User: The target is [Ribosomal protein bS18]-alanine N-acetyltransferase from Pseudomonadota.

Target sequence: MTMPPRPAGAQATLLAHIHARAFPPTHRWDAQAMQALLDMPGVSVVMAAGDVPGFIMVRTLPDEAEILTFAVDPAWRRQGIGRGLLACCMRQAGAAGARTLFLEVAMDNAPAMALYRASGFVQVGVRRNYYPDGMDACVMRLDI

Starting minibinder: PLTDKDRQKLRPALKLVLRAYRVPPGPGESQQETFLRYVEENPEVLAELKERFAPEAMERIVEELRRQRARR

Modelled complex:
Amino acid sequence: MTMPPRPAGAQATLLAHIHARAFPPTHRWDAQAMQALLDMPGVSVVMAAGDVPGFIMVRTLPDEAEILTFAVDPAWRRQGIGRGLLACCMRQAGAAGARTLFLEVAMDNAPAMALYRASGFVQVGVRRNYYPDGMDACVMRLDI
Amino acid sequence: PLTDKDRQKLRPALKLVLRAYRVPPGPGESQQETFLRYVEENPEVLAELKERFAPEAMERIVEELRRQRARR
């Protein structure tokens, strides 16, 4: 075995706690998975302002970016937190040189799709059988 | 059979591979089938996954995906 066990850092642990509040157990990403994604080149995190538990994890490539995951604690889901995070993510990606921003969202996730459309995203494709249960994902793009 | 802990690694691993390497799906392929094909064609990618994630979890994930393909 070439990979030693080691604990995830504080940021990865925080992200996993927020993610666990936002997702059911089988869809959660644990702290080790968060750490592995954080270690990828070009990955950064936008945290919600103040003490609000919410974040977007984004990977920025030379001319495009991808939202890897996006979580807001449901107890804090009032107005504007998700929209504010997404706006900040778009500004940060643009400042880093990205000209497009991509994401995948489940075809049956109407609230998330409405948020993305309101923010200027448009559907550009489908990833068939993206989820383990066979659900398709809508691929969405925003030109920045 | 995959544990919940294994499942918590599958989607992050898919995102790492398919988006980092910009792997297009083959005709009619699911994301899991695309992932399996790519790691089988590119053994250095599987080695990197084992280094970033628990190697035994990655082995179980790949084996389970192979079993699912065989049941088609």

All structures and outcomes here are model predictions, untested by experiment.

Binder L16, in helix 1, only grazes target M40. Would L16Y disrupt binding?

Advisor: No, it greatly enhances predicted binding. Y16 rests against target A36 and M40, and binder R19 gains a backbone hydrogen bond with target R59. The larger ring probably covers a nonpolar patch that leucine hardly reaches. This design becomes the template, the base for further replacements.

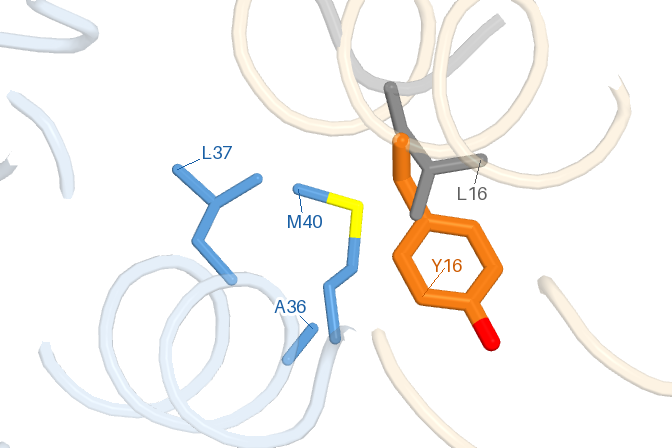
L16Y beside target A36, L37 and M40, with the old side chain gray, the new one orange and target residues blue. Throughout, dashed lines are the polar contacts of just the one model drawn; only those that persist from model to model count as bonds in the text.

User: Binder Q32, in helix 2, hydrogen-bonds to the backbone of target N129. How would you describe the impact of Q32A?

Advisor: Negligible, the predictions suggest. Alanine makes no lasting contact, so the lost bond probably contributes little. The template keeps Q32.

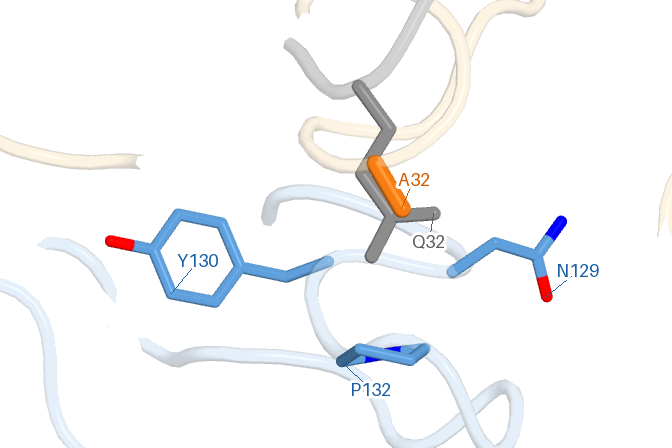
Q32A near target N129, Y130 and P132.

User: Binder R7, in helix 1, leans on target P132. If R7F were the only difference from the template, would binding remain the same?

Advisor: Yes, predicted binding stays about level, so R7 is retained. Phenylalanine touches target T26 as well as P132, but that extra loop contact alone seems insufficient to help.

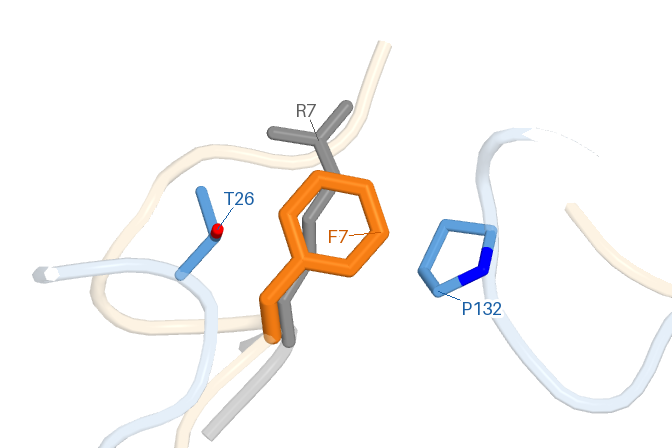
R7F beside target T26 and P132.

User: Binder Y16 lies against target A36 and M40. If we introduced Y16Q, should we expect improvement?

Advisor: No, expect a steep decline. Glutamine keeps target M40 but loses A36, and hydrogen bonds from binder Q8, K9 and R19 disappear. A flexible polar side chain is probably a poor substitute for a ring on this nonpolar surface.

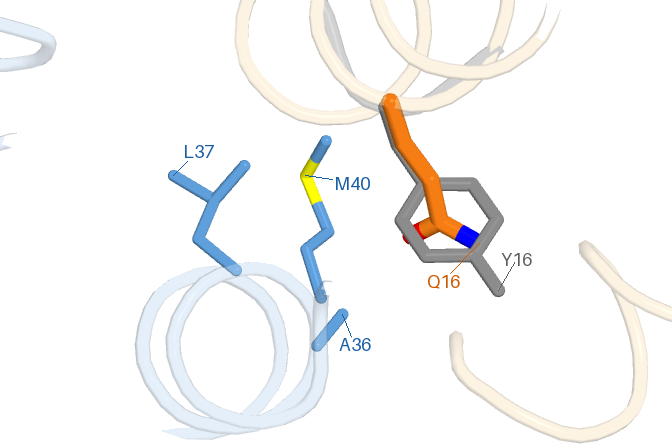
Y16Q beside target A36, L37 and M40.

User: Binder Q31, in helix 2, contacts target R127. True or false: Q31A weakens binding.

Advisor: True, binding is predicted to weaken. Alanine touches target Y130 instead, and binder R19 stops resting against target R59. Glutamine's reach toward the target's R127 may be what matters.

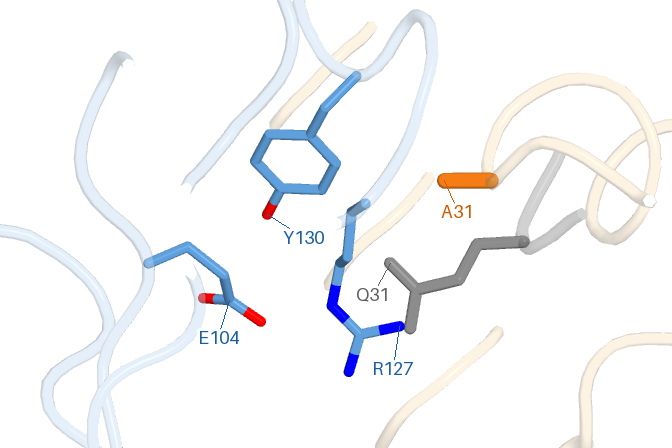
Q31A near target E104, R127 and Y130.

User: In helix 1, binder P12 nestles against target W29 and A33, while binder A20 skims target M40. Does P12Y/A20E disrupt association?

Advisor: Yes, predicted association suffers badly. The binder cannot be placed reliably, so its new contacts are unknown. Tyrosine may be too bulky for proline's spot, though this design cannot separate the two replacements.

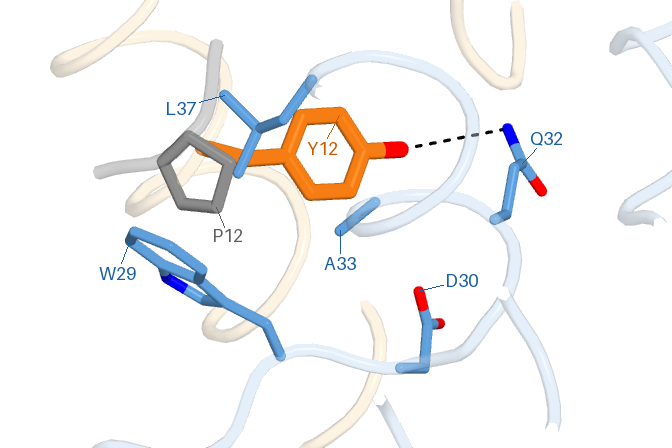
P12Y near target W29, A33 and L37.

User: Back to binder R7, which touches target P132. Would R7Y disrupt binding?

Advisor: No, it enhances predicted binding, and joins L16Y in the template. Y7 lies against target T26 and P132, and binder D4 gains contact with target P25. Phenylalanine reaches the same residues as Y7 without benefit, so the hydroxyl may matter, although no hydrogen bond appears to explain it.

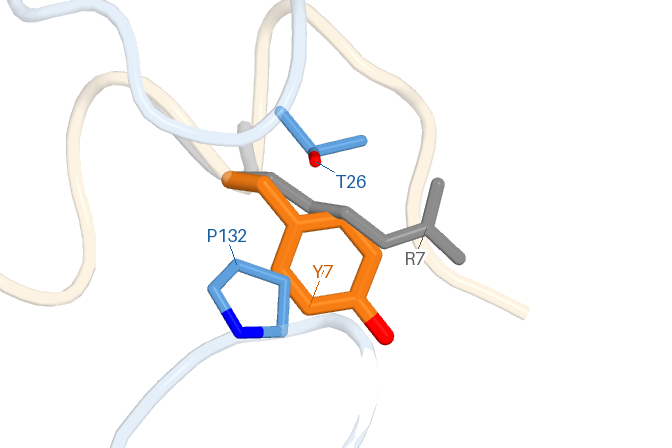
R7Y beside target T26 and P132.

User: Binder R22, in a loop, sits near the like-charged target R59, and binder Q31 meets target R127. How would you describe the impact of R22L/Q31Y?

Advisor: Negative, according to the predictions. L22 just brushes target L61, while Y31 contacts target R127 and Y130. Less repulsion and more contact sound helpful, so the contacts leave the decline unexplained, and neither replacement can be singled out.

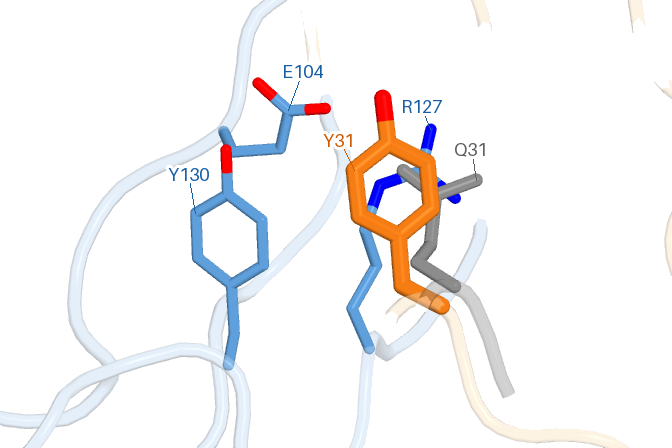
Q31Y near target E104, R127 and Y130.

User: Binder L14, in helix 1, has no persistent target contact. With L14M as the only change, would binding remain the same?

Advisor: Yes, modelled binding is essentially unchanged. Methionine only grazes target Y130, probably too lightly to count. The template keeps leucine.

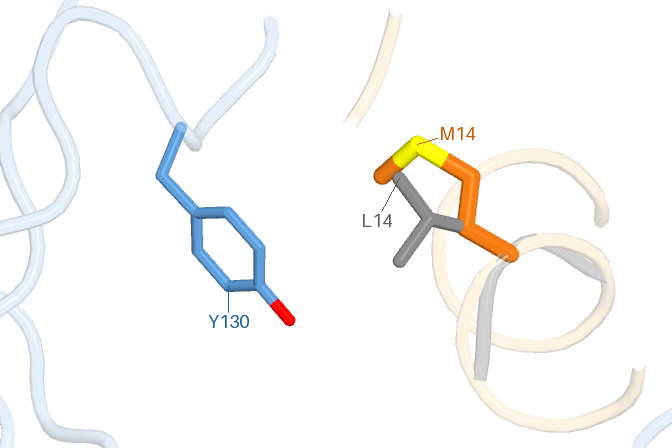
L14M near target Y130.

User: Binder F53, in helix 3, covers target A33 and A36. Should we expect F53V to improve the binder?

Advisor: No, expect a large decline. Valine makes only glancing contact with target P5, Q32 and A36. The small alanines on this target helix probably leave a shallow surface that a ring can cover and valine cannot.

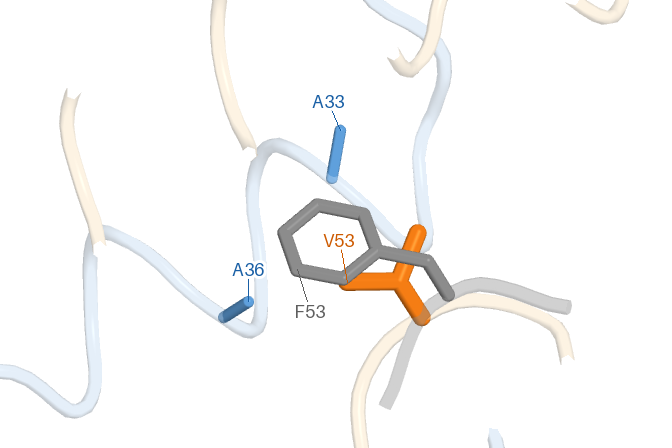
F53V beside target A33 and A36.

User: Binder E51, in helix 3, lightly touches target P5 and R6. True or false: E51Q weakens binding.

Advisor: False; predicted binding barely shifts, and E51 stays. Q51 forms a backbone-to-backbone hydrogen bond with target R6. That bond needs no particular side chain, which may explain why the charge seems dispensable.

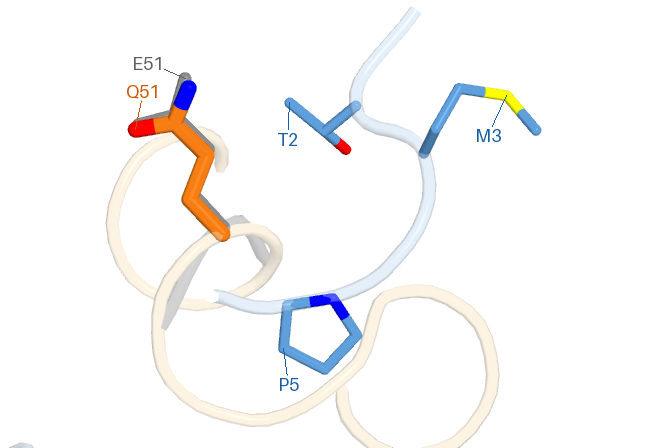
E51Q near target T2, M3 and P5.

User: Binder K9, in helix 1, lies against target D30 and forms a salt bridge with it. Does K9Y disrupt association?

Advisor: Yes, computed association is weaker. Tyrosine still touches target D30 and hydrogen-bonds to it, while binder K5 takes up a salt bridge there. Apparently neither makes up for losing the positive charge at position 9.

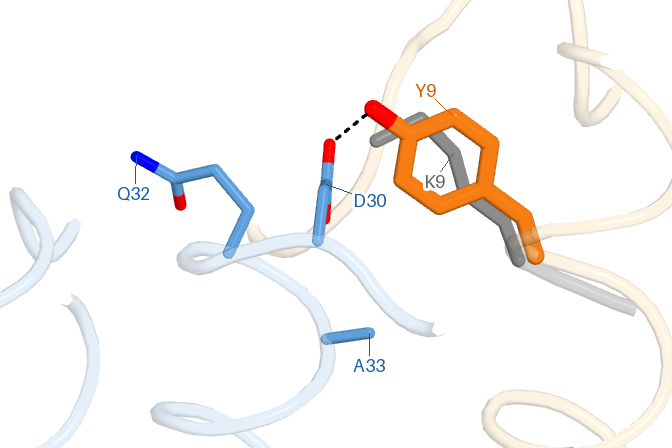
K9Y beside target D30, Q32 and A33.

User: Binder D4, early in helix 1, rests on target P25. Would D4E disrupt binding?

Advisor: No, predicted binding looks undisturbed. Glutamate keeps the same charge and contact, so its extra length probably adds nothing. D4 remains in the template.

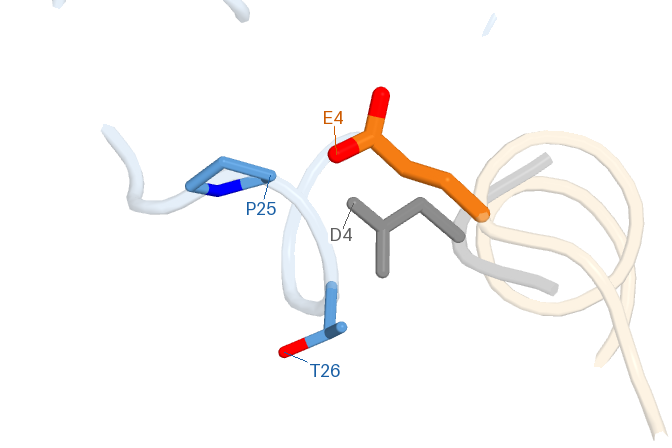
D4E near target P25 and T26.

User: Binder P12 sits against target W29 and A33, whereas binder L14 lacks a stable target partner. What is the impact of P12Y/L14I?

Advisor: Strongly negative, in the predictions, with no dependable bound arrangement. Both designs containing P12Y fare this way, which suggests crowding at position 12, although neither tests it alone.

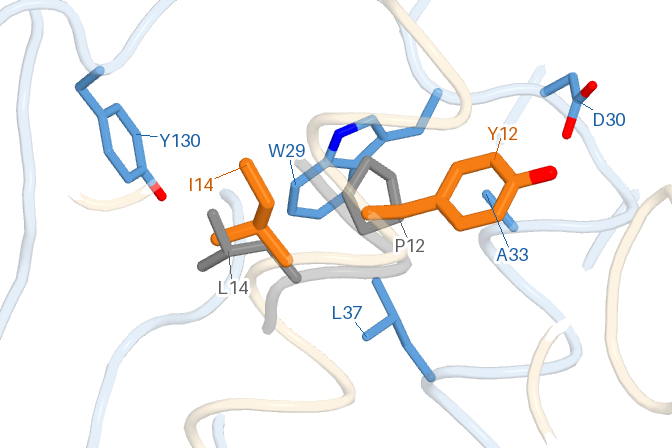
P12Y/L14I near target W29, A33, L37 and Y130.

User: Binder R19, in helix 1, forms a salt bridge with target E66, contacts target R59 with a backbone hydrogen bond, and lies near the like-charged target R127. With R19F alone, would binding remain the same?

Advisor: No, it is predicted to decrease. Phenylalanine settles against target R59, E66 and L68, but the salt bridge and hydrogen bond are gone. These charged strands seem to reward polar pairing over nonpolar bulk.

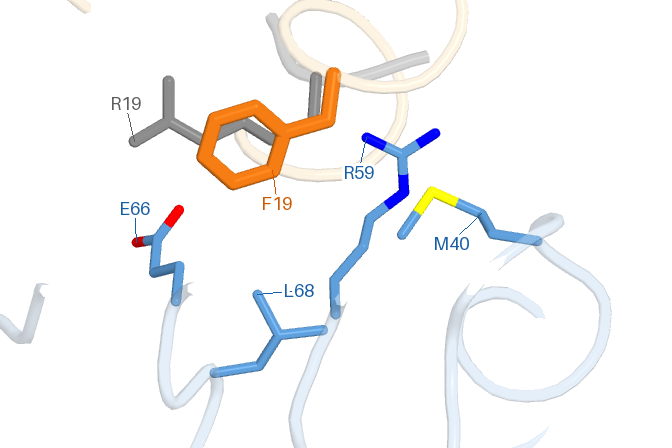
R19F among target M40, R59, E66 and L68.

User: Binder A20 hardly reaches target M40, and binder P55, in helix 4, makes no consistent contact. If we introduced A20Q/P55E, should we expect improvement?

Advisor: Yes, improvement is expected, and both enter the template. Q20 brushes target M40, P41 and R59, while E55 meets target T2. Binder R22 also no longer sits close to target R59. Wider contact or reduced repulsion could explain the gain, but neither replacement can be credited separately.

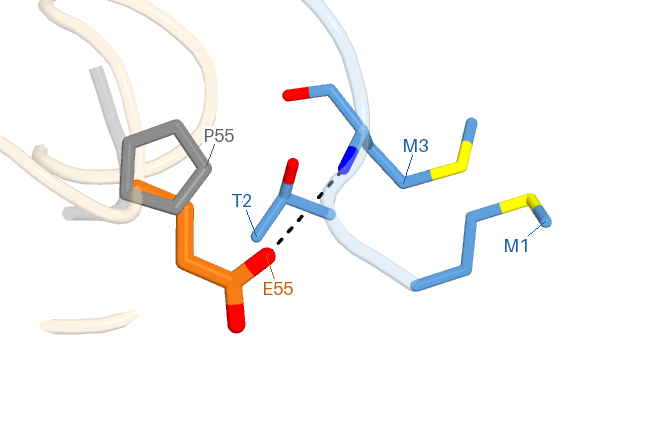
P55E beside target M1, T2 and M3.

User: In this template, binder L14 just skims target Y130. True or false: L14P weakens binding.

Advisor: True, predicted binding becomes far weaker, and no trustworthy complex emerges. Since methionine is tolerated here, proline probably does its harm by distorting helix 1, which carries much of the interface.

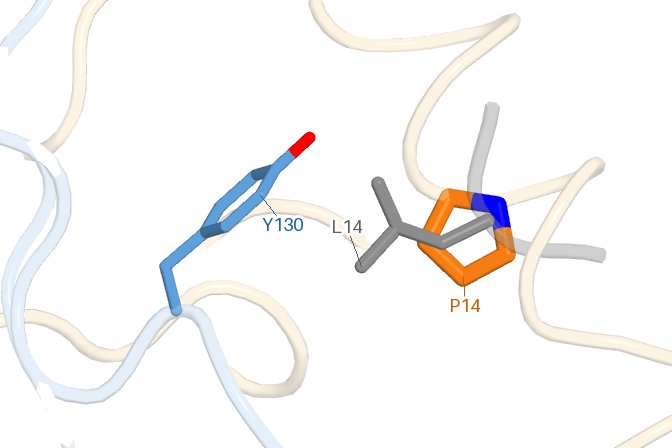
L14P near target Y130.

User: Which design ranks best overall?

Advisor: R7Y/L16Y/A20Q/P55E, which is predicted to bind far better than the start and has a confidently modelled interface.

Final sequence: PLTDKDYQKLRPALKYVLRQYRVPPGPGESQQETFLRYVEENPEVLAELKERFAEEAMERIVEELRRQRARR

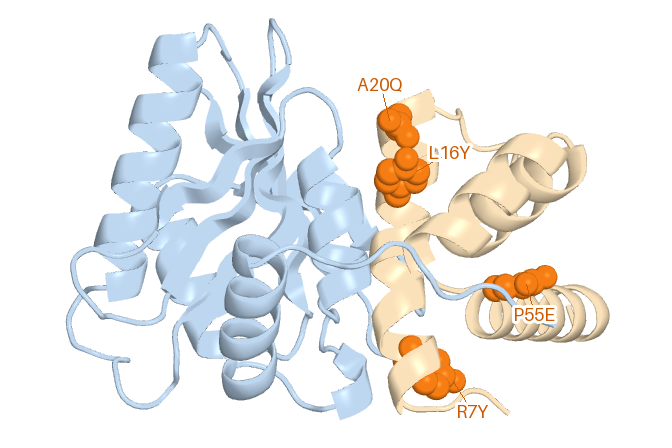
The final complex, with the target pale blue, the binder pale orange and side chains that differ from the start as orange spheres.

User: What does this target want from a binder?

Advisor: The predictions favor aromatic rings at binder positions 16 and 53, covering the target helix that bears A33, A36 and M40. They also favor tyrosine at binder position 7, against target T26 and P132.

Around these, they prefer positive side chains facing the target's acids: binder K9 with target D30, and binder R19 with target E66 and E104. Binder K15 pairs with those glutamates too, though it is never varied. Glutamine suits binder position 31, beside target R127, and binder Q20 and E55 are supported only as a pair.

Binder positions 4, 32 and 51 tolerate the replacements tried. The predictions argue against shrinking the rings at 16 and 53, trading the charges at 9 and 19 for aromatics, trimming 31 to alanine, putting proline at 14 and, probably, adding bulk at 12, where proline fits against target W29 and A33.